Mutations of a nanobody directed at a DUF1566 domain-containing protein

The binder covered a largely hydrophobic surface of a DUF1566 domain-containing protein from Hyphomicrobiales. This surface was formed by strands rich in phenylalanine and methionine, with an aspartate among them and a helix and several loops at the edges. All structures and outcomes here were computed, and none was measured in an experiment.

Target sequence: MRSSILSTLFLSFLLPVSAHAACITPDGAGFVLQGDEATSREHGLTWKRCAIGMEWDAGAQTCSGAARDLGLNEAIDYAGTKGGGWRVPTGQELETLILDTCEGPKIDSVAFPNIAATDFGDGALFWTSSEAMPDMFYFFDFTNGFFDMHSQGFHLSVLLVKDSARR

Starting nanobody sequence: QVKLQESGGGLVQPGESLTLSCAVSVRDFSKINLGWYRQAPGKQREMVASIYSDGSTRYLDSVKGRFTVSRDNTKNTVKLQMNSLKPEDTAIYYCNALLIENGDFVPYWGQGTQVTVSS

Backbone model:
């Protein structure tokens, strides 16, 4: 005598394809680029394309020179003297610039050319104005795209930001 | 609740080695960024070494080549191997975990462990 029928429960195991998000080739598409300024299409923010200490080269469409690393208070004072609403970004604001690039710094290098111009040492470290604890503030490392903390007296690079003009 | 517990500090002679260890009680340890910070008397706290969720590391320039940070995602520990210790390495060393909670950056600290390098 042959055995009874097993009810086979069809579990649809679609093995999840681990869609590891593909890395990105920078193309500037997230920004409206106008001279030395990059306006985010998504975040209501306008950025200087060059770090403090670098100069916009309109002929070459890039940033020339080297970033001038500053203590955080010095960077805030510098931004204040520039006027026009320019400021040191918050951590949340600077995080919007992090891009999982296939090569090079973890930022859109079409929009922000030459960020690694001071790339002796460990990478491109950029201040935020976001306080972690007294005297200690967050920064982002565009070498790897992670955030970390340092005492505000350490000298790091700065990208200035302002709120975009409303129309 | 996030908890960090450092161990392994002590008094050593110049040129000697120490290993600091930090036990971390946290959800999803493998997904968080961890680091070692130090504070000498009268100085600001400074980043010494960080190890990120992807295993990449970052070092203070003055300790590069002498110190090595590592993590064990099965034991939920982060370690700092300190070789060729110098008097200027004397400080309280703190373990740190950096989390994102409700869209905010949140640091969690251990109590610190003293490292003293005598002459």
């Amino acid at each position: 005598m042959r055995s009874s029928i097993l009810s086979t429960l069809f579990l649809s195991f679609l093995l999840p394809v681990s869609a590891h998000a593909a890395c990105i080739t920078p193309d500037g598409a997230g920004f409206v680029l106008q001279g030395d300024e990059a306006t985010s299409r998504e975040h209501g923010l306008t950025w200087k394309r060059c770090a403090i200490g670098m100069e916009w080269d309109a002929g070459a469409q890039t940033c020339s020179g080297a970033a001038r690393d500053l203590g955080l208070n010095e960077a805030i004072d510098y931004a204040g003297t520039k006027g026009g609403g320019w400021r040191v970004p918050t951590g949340q604001e600077l995080e919007t610039l992090i891009l999982d690039t296939c090569e090079g710094p973890k930022i859109d290098s079409v929009a922000f050319p030459n960020i690694a111009a001071t790339d002796f040492g460990d990478g491109a470290l950029f201040w935020t104005s976001s306080e972690a604890m007294p005297d200690m503030f967050y920064f982002f490392d565009f070498t790897n795209g992670f955030f970390d903390m340092h005492s505000q007296g350490f000298h790091l690079s700065v990208l200035l930001v302002k709120d975009s003009a409303r129309r | 609740q996030v908890k960090l517990q450092e161990s392994g500090g002590g008094l050593v002679q110049p040129g000697e080695s120490l290993t600091l260890s930090c036990a971390v009680s946290v959800r999803d340890f493998s997904k968080i960024n961890l680091g070692w910070y130090r504070q000498a008397p009268g100085k600001q706290r400074e980043m010494v070494a960080s190890i990120y969720s992807d295993g990449s590391t970052r070092y203070l320039d003055s300790v590069k080549g002498r110190f090595t940070v590592s993590r064990d995602n099965t034991k939920n520990t982060v370690k700092l191997q300190m070789n060729s210790l110098k008097p200027e390495d004397t400080a309280i060393y703190y373990c740190n975990a950096l989390l994102i909670e409700n869209g905010d950056f949140v640091p969690y600290w251990g109590q610190g462990t003293q490292v003293t390098v005598s002459s």

Residues were numbered sequentially along each chain, without an antibody numbering scheme. In the starting model, the binder's CDR2 met target Leu125, Phe146 and Asp148, while CDR3 extended from target Met149 across Phe147 and Tyr138 to the helix bearing Gln92 and Glu95. The binder's framework covered target Met133, Met136, Met149, His150 and Phe154. Each variant was made from, and compared with, the parent sequence, meaning the best design up to that point. Below, mutated residues always belong to the binder.

1. Three CDR3 mutations were combined: Leu98 to Tyr, Phe105 to Trp and Val106 to Ile. Leu98 had rested on target Phe147, Asp148 and Met149, Phe105 had lain among target Gly91, Glu95, Tyr138, Phe140 and Phe147, and Val106 had grazed target Tyr138. The variant was a much poorer predicted binder and was discarded. Tyr98 added hydrogen bonds to target Asp148 and the Met149 backbone, but Trp105 lost target Gly91, binder Ile100 left target Phe147, and binder Gly103 lost its backbone hydrogen bond to target Gln92. The larger rings may have displaced the loop, although no single mutation could be blamed.

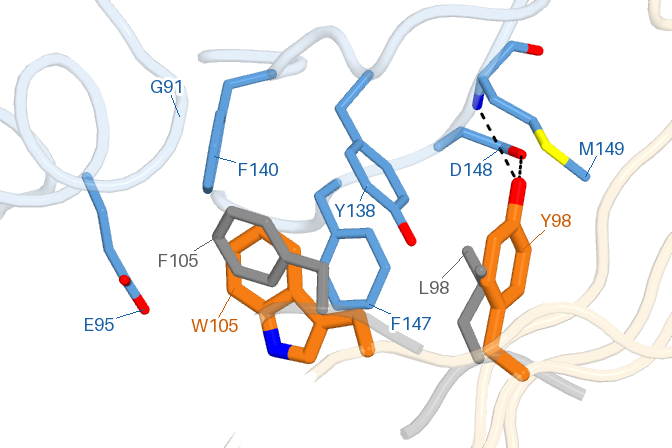
Phe105 to Trp and Leu98 to Tyr near target Tyr138, Phe147 and Asp148, with old side chains in gray, new ones in orange and target residues in blue. Throughout, dashed lines are the polar contacts of just the one model drawn; the description keeps to bonds found in a majority of the models.

2. Ser50 to Phe and Arg58 to His in CDR2 accompanied Asp104 to Val in CDR3. Ser50 had hydrogen-bonded to target Asp148, Arg58 had leaned on target Leu125, and Asp104 had brushed target Gln92. Predicted affinity decreased sharply, and the parent sequence was retained. The variant could not be placed reliably on the target, so its contacts were unknown. Replacing a small hydrogen-bond donor with a bulky ring beside Asp148 was one plausible cause.

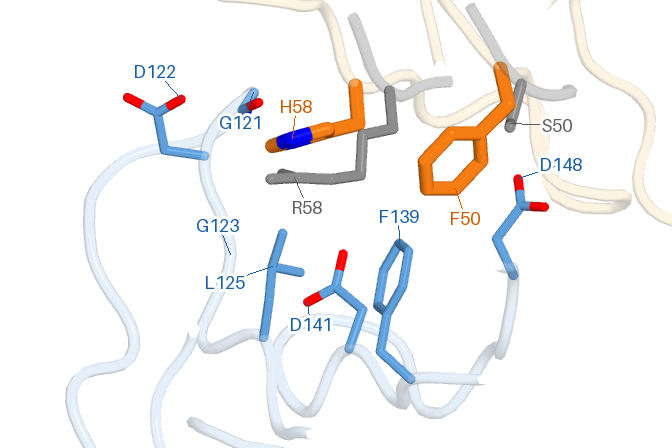
Arg58 to His and Ser50 to Phe, with target Leu125, Phe139, Asp141 and Asp148.

3. CDR3 received Asn96 to Ile, Leu98 to Met and Phe105 to Tyr. Asn96 had only skimmed target Met149, Leu98 had covered target residues 147 to 149, and Phe105 had bridged the target's helix and aromatic strand residues. The combination was predicted to diminish binding and was not kept. Ile96 gained contact with target Met149, but Met98 lost target Phe147 and Asp148, and Tyr105 retained only target Tyr138 and Phe147. Binder Ile100 and Gly103 also lost their contacts, suggesting that the loop had loosened from the helix.

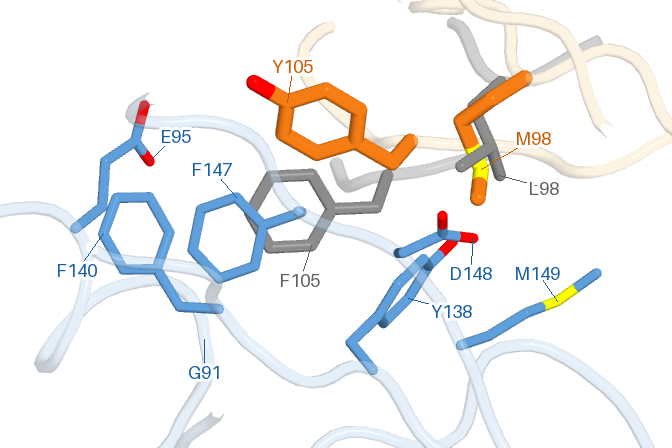
Phe105 to Tyr and Leu98 to Met, with target Glu95, Tyr138, Phe147 and Met149.

4. Ile100 to Ser, Val106 to Leu and Pro107 to Ile were introduced into CDR3. Ile100 had lain against target Phe147, Val106 had marginal contact with target Tyr138, and Pro107 had rested on target Met149. Predicted affinity increased, and this variant became the parent sequence. Ser100 kept the Phe147 contact and added a hydrogen bond to target Glu95, Ile107 stayed on Met149, and Leu106 had no consistent partner. A hydroxyl beside the helix's carboxylate may have anchored the loop, but the three contributions were not separated.

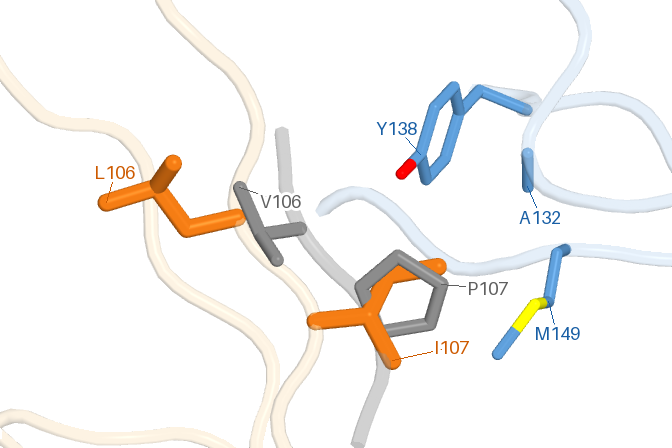
Pro107 to Ile and Val106 to Leu, with target Ala132, Tyr138 and Met149.

5. Arg58 in CDR2 was mutated to Leu. In the current parent sequence, the arginine had touched target Leu125 and formed a salt bridge with target Asp141. The mutation was predicted to be helpful and was carried forward. Leu58 gave up the salt bridge but contacted both target Leu125 and Phe139, and framework Arg45 and Met47 picked up target Met136 and His150, respectively. Covering a nonpolar patch apparently outweighed the ion pair.

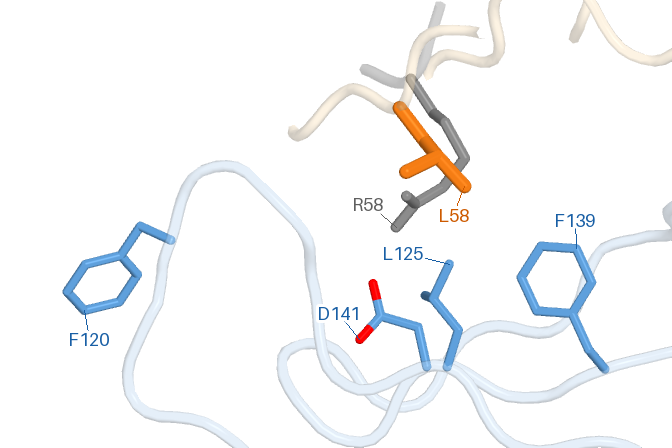
Arg58 to Leu, with target Leu125, Phe139 and Asp141.

6. Phe105 to Leu altered the CDR3 ring that had touched target Gly91, Glu95, Tyr138, Phe140 and Phe147. This was expected to hurt considerably, and Phe105 was kept. Leu105 reached only Tyr138 and Phe147, while binder Ser100 lost both its hydrogen bond to target Glu95 and its Phe147 contact. Leucine was probably too short to span the site between helix and strands, and a ring there may also have steadied the neighboring loop.

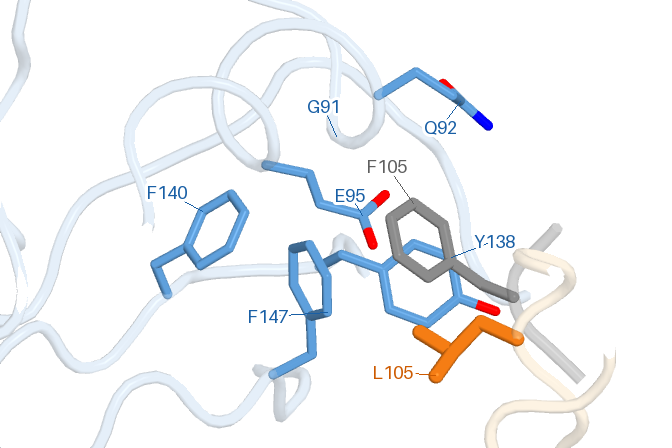
Phe105 to Leu, with target Gly91, Glu95, Tyr138, Phe140 and Phe147.

7. Ser50 to Leu, Ser56 to Thr and Leu58 to Gln were combined in CDR2. The serines had hydrogen-bonded to target Asp148 and Asn144, respectively, and Leu58 had covered target Leu125 and Phe139. A much poorer predicted binder resulted, and the mutations were dropped. Modelling gave no dependable arrangement of the complex. As in variant 2, a nonpolar group had replaced the hydroxyl facing Asp148, but position 58 changed in both variants, so the cause remained uncertain.

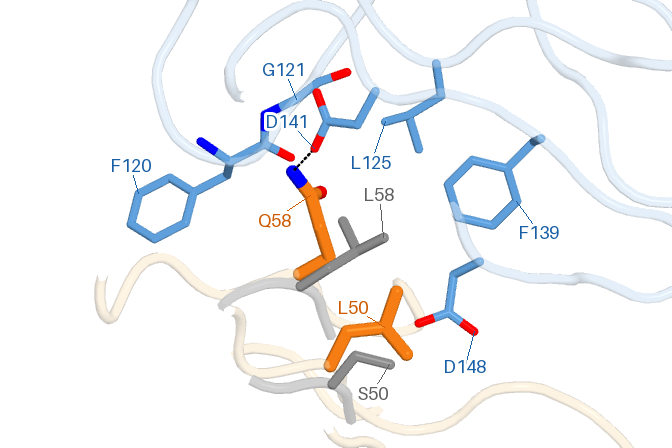
Leu58 to Gln and Ser50 to Leu, with target Leu125, Phe139 and Asp148.

8. Leu98 to Ile changed a CDR3 residue that, in this parent sequence, had contacted target Phe147 and Asp148. The mutation was predicted to be strongly harmful and was rejected. Ile98 kept both partners and added target Met149, so its own contacts did not explain the result. Binder Gly103, however, lost its backbone hydrogen bond to target Gln92. Branching next to the backbone may have shifted the loop.

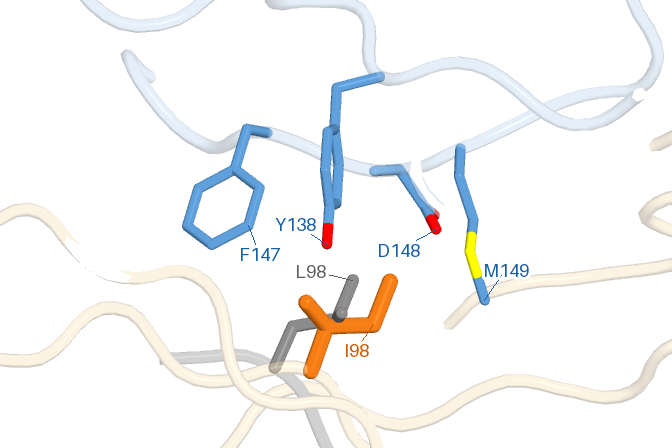
Leu98 to Ile, with target Tyr138, Phe147, Asp148 and Met149.

9. The same residue, lying against target Phe147 and Asp148, was changed from Leu98 to Pro. Predicted affinity decreased steeply, leaving the parent sequence in place. Pro98 touched only Phe147. Proline lacks an amide hydrogen and restricts the backbone, so it may have distorted the base of CDR3 as well as covering less surface.

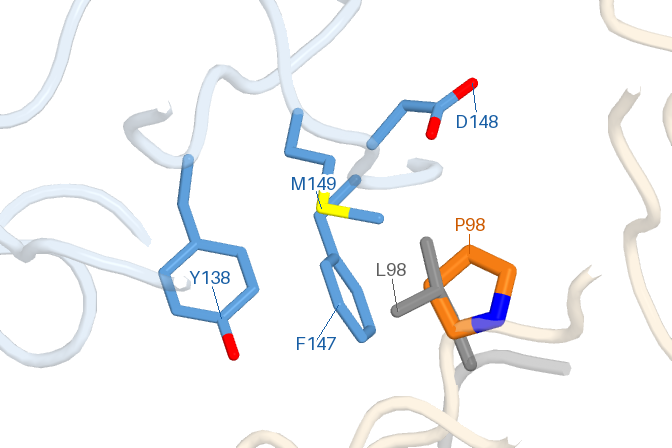
Leu98 to Pro, with target Phe147, Asp148 and Met149.

10. Asn33 to Ser shortened a CDR1 side chain that had rested against target Phe146. The mutation was predicted to be harmless but offered no clear gain, so Asn33 remained. Ser33 only grazed Phe146. The original contact probably contributed little, perhaps because binder Tyr52 and Asp54 also covered that ring.

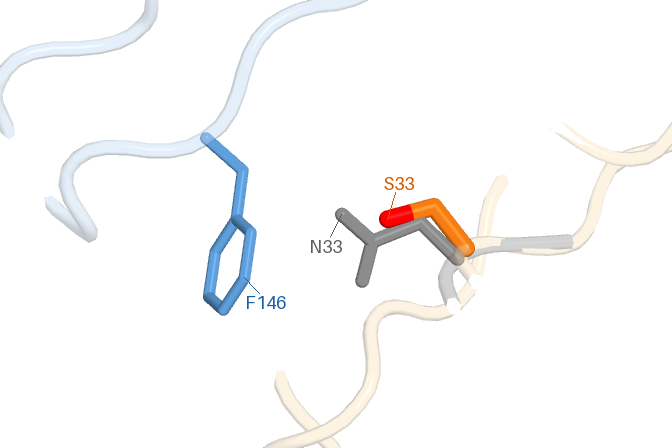
Asn33 to Ser, with target Phe146.

11. Tyr52 to Leu and Ser56 to Ala in CDR2 were joined by Phe105 to Tyr in CDR3. Tyr52 had lain on target Phe146 and hydrogen-bonded to target Asp148, Ser56 had hydrogen-bonded to target Asn144, and Phe105 had occupied its site between helix and strands. Together the mutations were predicted to diminish binding greatly, and none was adopted. No trustworthy binding orientation emerged. Removing the CDR2 hydroxyls could have been responsible, but so could Tyr105, which had also appeared in variant 3.

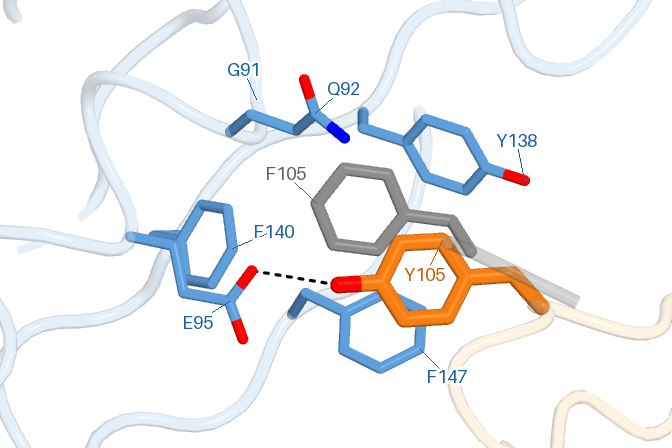
Phe105 to Tyr, with target Gly91, Glu95, Tyr138, Phe140 and Phe147.

12. Ser56 to Pro replaced the CDR2 residue that had hydrogen-bonded to target Asn144. This was expected to hurt badly, and the serine stayed. Pro56 lost the hydrogen bond and made only glancing contact with Asn144. Either the missing hydroxyl or strain in the CDR2 backbone could have accounted for the result.

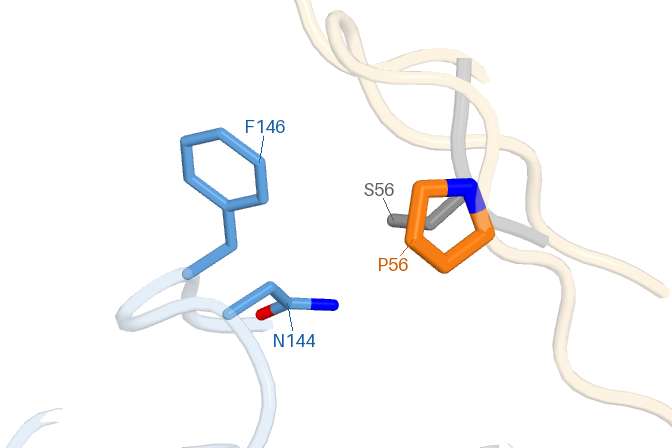
Ser56 to Pro, with target Asn144 and Phe146.

13. Leu58, which had covered target Leu125 and Phe139, was mutated to Ile. The variant was a poorer predicted binder and was set aside. Ile58 kept Leu125 but lost Phe139. Because the two side chains were equal in size and similarly hydrophobic, shape was the likely difference, with leucine branching farther from the backbone.

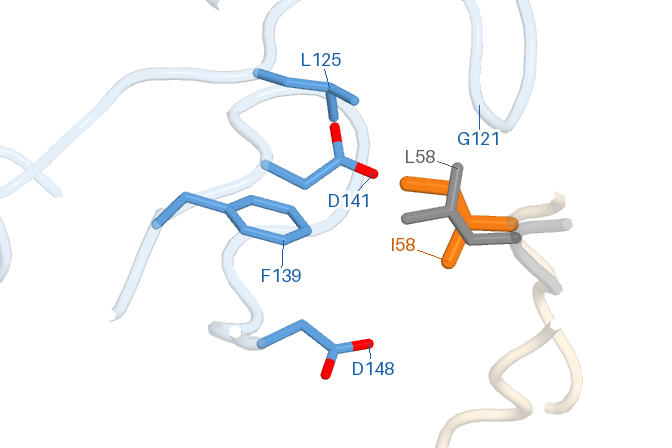
Leu58 to Ile, with target Leu125, Phe139 and Asp141.

14. Tyr52 to Trp enlarged the CDR2 ring that had contacted target Phe146 and Asp148 and hydrogen-bonded to the latter. A large decrease in predicted affinity followed, and Tyr52 was retained. Trp52 touched target Asp141, Asn144 and Phe146 and hydrogen-bonded to the target's Phe147 backbone, but no longer engaged Asp148. Binder Asn33 also lost Phe146. The new contacts apparently could not replace a hydroxyl directed at the carboxylate.

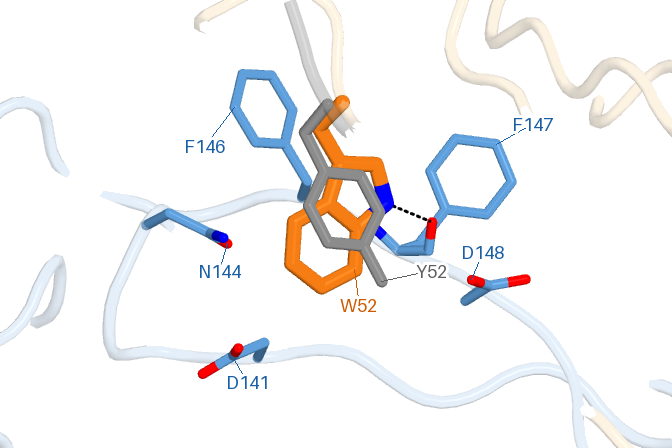
Tyr52 to Trp, with target Asp141, Asn144, Phe146, Phe147 and Asp148.

15. Leu58 to Val shortened the side chain that had spanned target Leu125 and Phe139. The mutation was predicted to be very harmful and was not carried forward. Val58 lost Phe139 and merely brushed target Leu125, Asp141 and Asn144. The order of Leu, Ile and Val suggested that this position needed enough reach to cover both nonpolar partners.

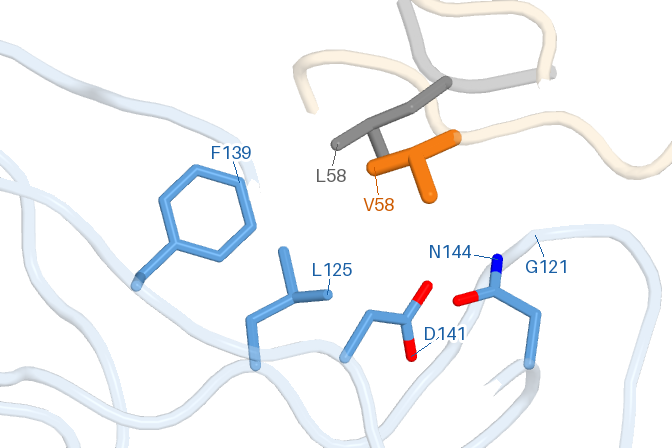
Leu58 to Val, with target Leu125, Phe139, Asp141 and Asn144.

16. Leu98 to Phe placed a ring where the leucine had touched target Phe147 and Asp148. The mutation was predicted to boost binding and entered the parent sequence. Phe98 kept both contacts and extended to target Met149, although framework Asp61 came close to the like-charged target Asp122. Ile98 had reached the same three residues, so the advantage probably lay in fit, with a flat ring covering the strand without branching beside the backbone. The similar Tyr98 had been tried only alongside other mutations.

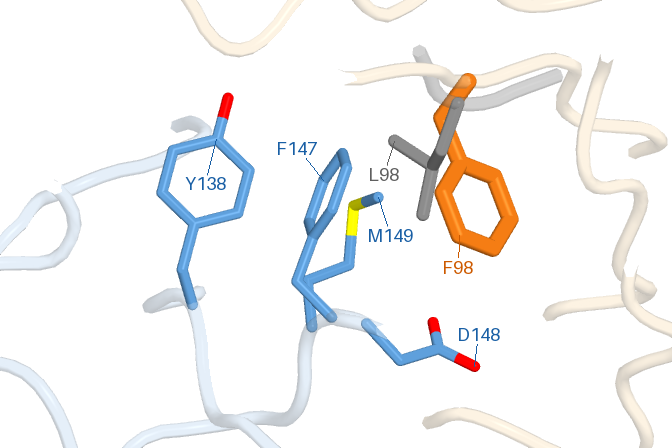
Leu98 to Phe, with target Tyr138, Phe147, Asp148 and Met149.

17. Phe98 to Gly removed the side chain that had covered target Phe147, Asp148 and Met149. Predicted affinity decreased, and Phe98 was kept. Gly98 scarcely reached Phe147, and binder Phe105 lost contact with target Gln92 and Glu95, suggesting that the ring at 98 had helped position the loop. The penalty was milder than those of Ile and Pro, albeit against a different parent sequence, hinting that a misfitting side chain could cost more than an absent one.

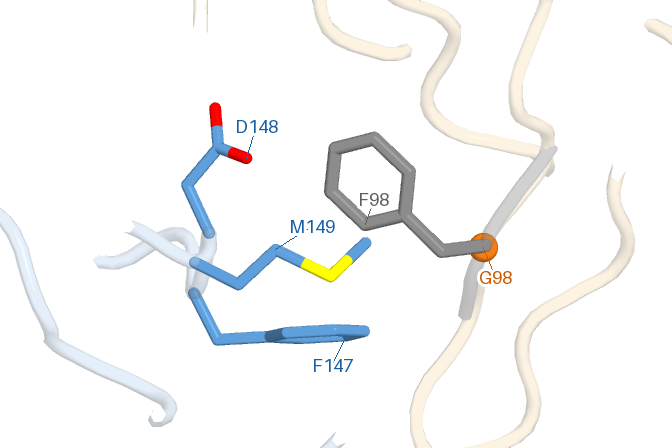
Phe98 to Gly, with target Phe147, Asp148 and Met149.

The best design overall was variant 16, a much better predicted binder than the starting nanobody, with a confidently modelled interface. It carried Arg58 to Leu, Leu98 to Phe, Ile100 to Ser, Val106 to Leu and Pro107 to Ile.

Final sequence: QVKLQESGGGLVQPGESLTLSCAVSVRDFSKINLGWYRQAPGKQREMVASIYSDGSTLYLDSVKGRFTVSRDNTKNTVKLQMNSLKPEDTAIYYCNAFLSENGDFLIYWGQGTQVTVSS

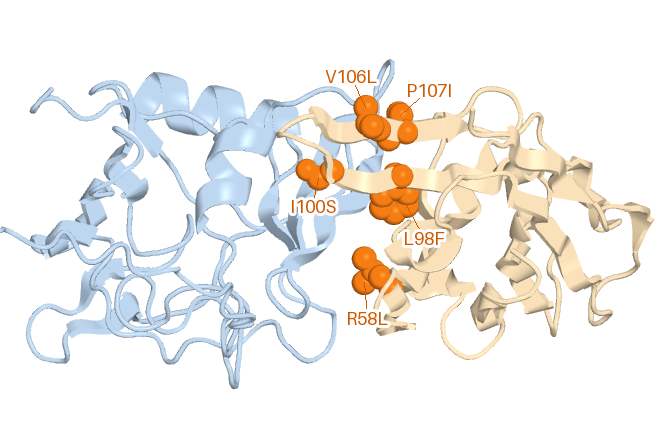
The whole final complex, with the target in pale blue, the binder in pale orange and side chains that differ from the start as orange spheres.

For this target, the predictions favored shape-matched nonpolar side chains around a polar center. In CDR3, they favored Phe98 over target residues 147 to 149 and Phe105 between the helix and target Tyr138, Phe140 and Phe147. Ser100, facing target Glu95, and Ile107, on target Met149, were supported only as a set with Leu106. In CDR2, Leu58 best covered target Leu125 and Phe139, while Tyr52 and Ser56 supplied hydrogen bonds to target Asp148 and Asn144. Ser50 also engaged Asp148 but was never mutated alone. Framework Tyr37, Arg45 and Trp109 covered the target's methionines and went untested, whereas position 33 tolerated a smaller residue. The predictions disfavored Ile or Val at 58, Ile, Pro or Gly at 98, Pro at 56, Trp at 52 and Leu at 105, as well as combinations that removed the hydroxyls facing Asp148 or drew CDR3 away from the helix.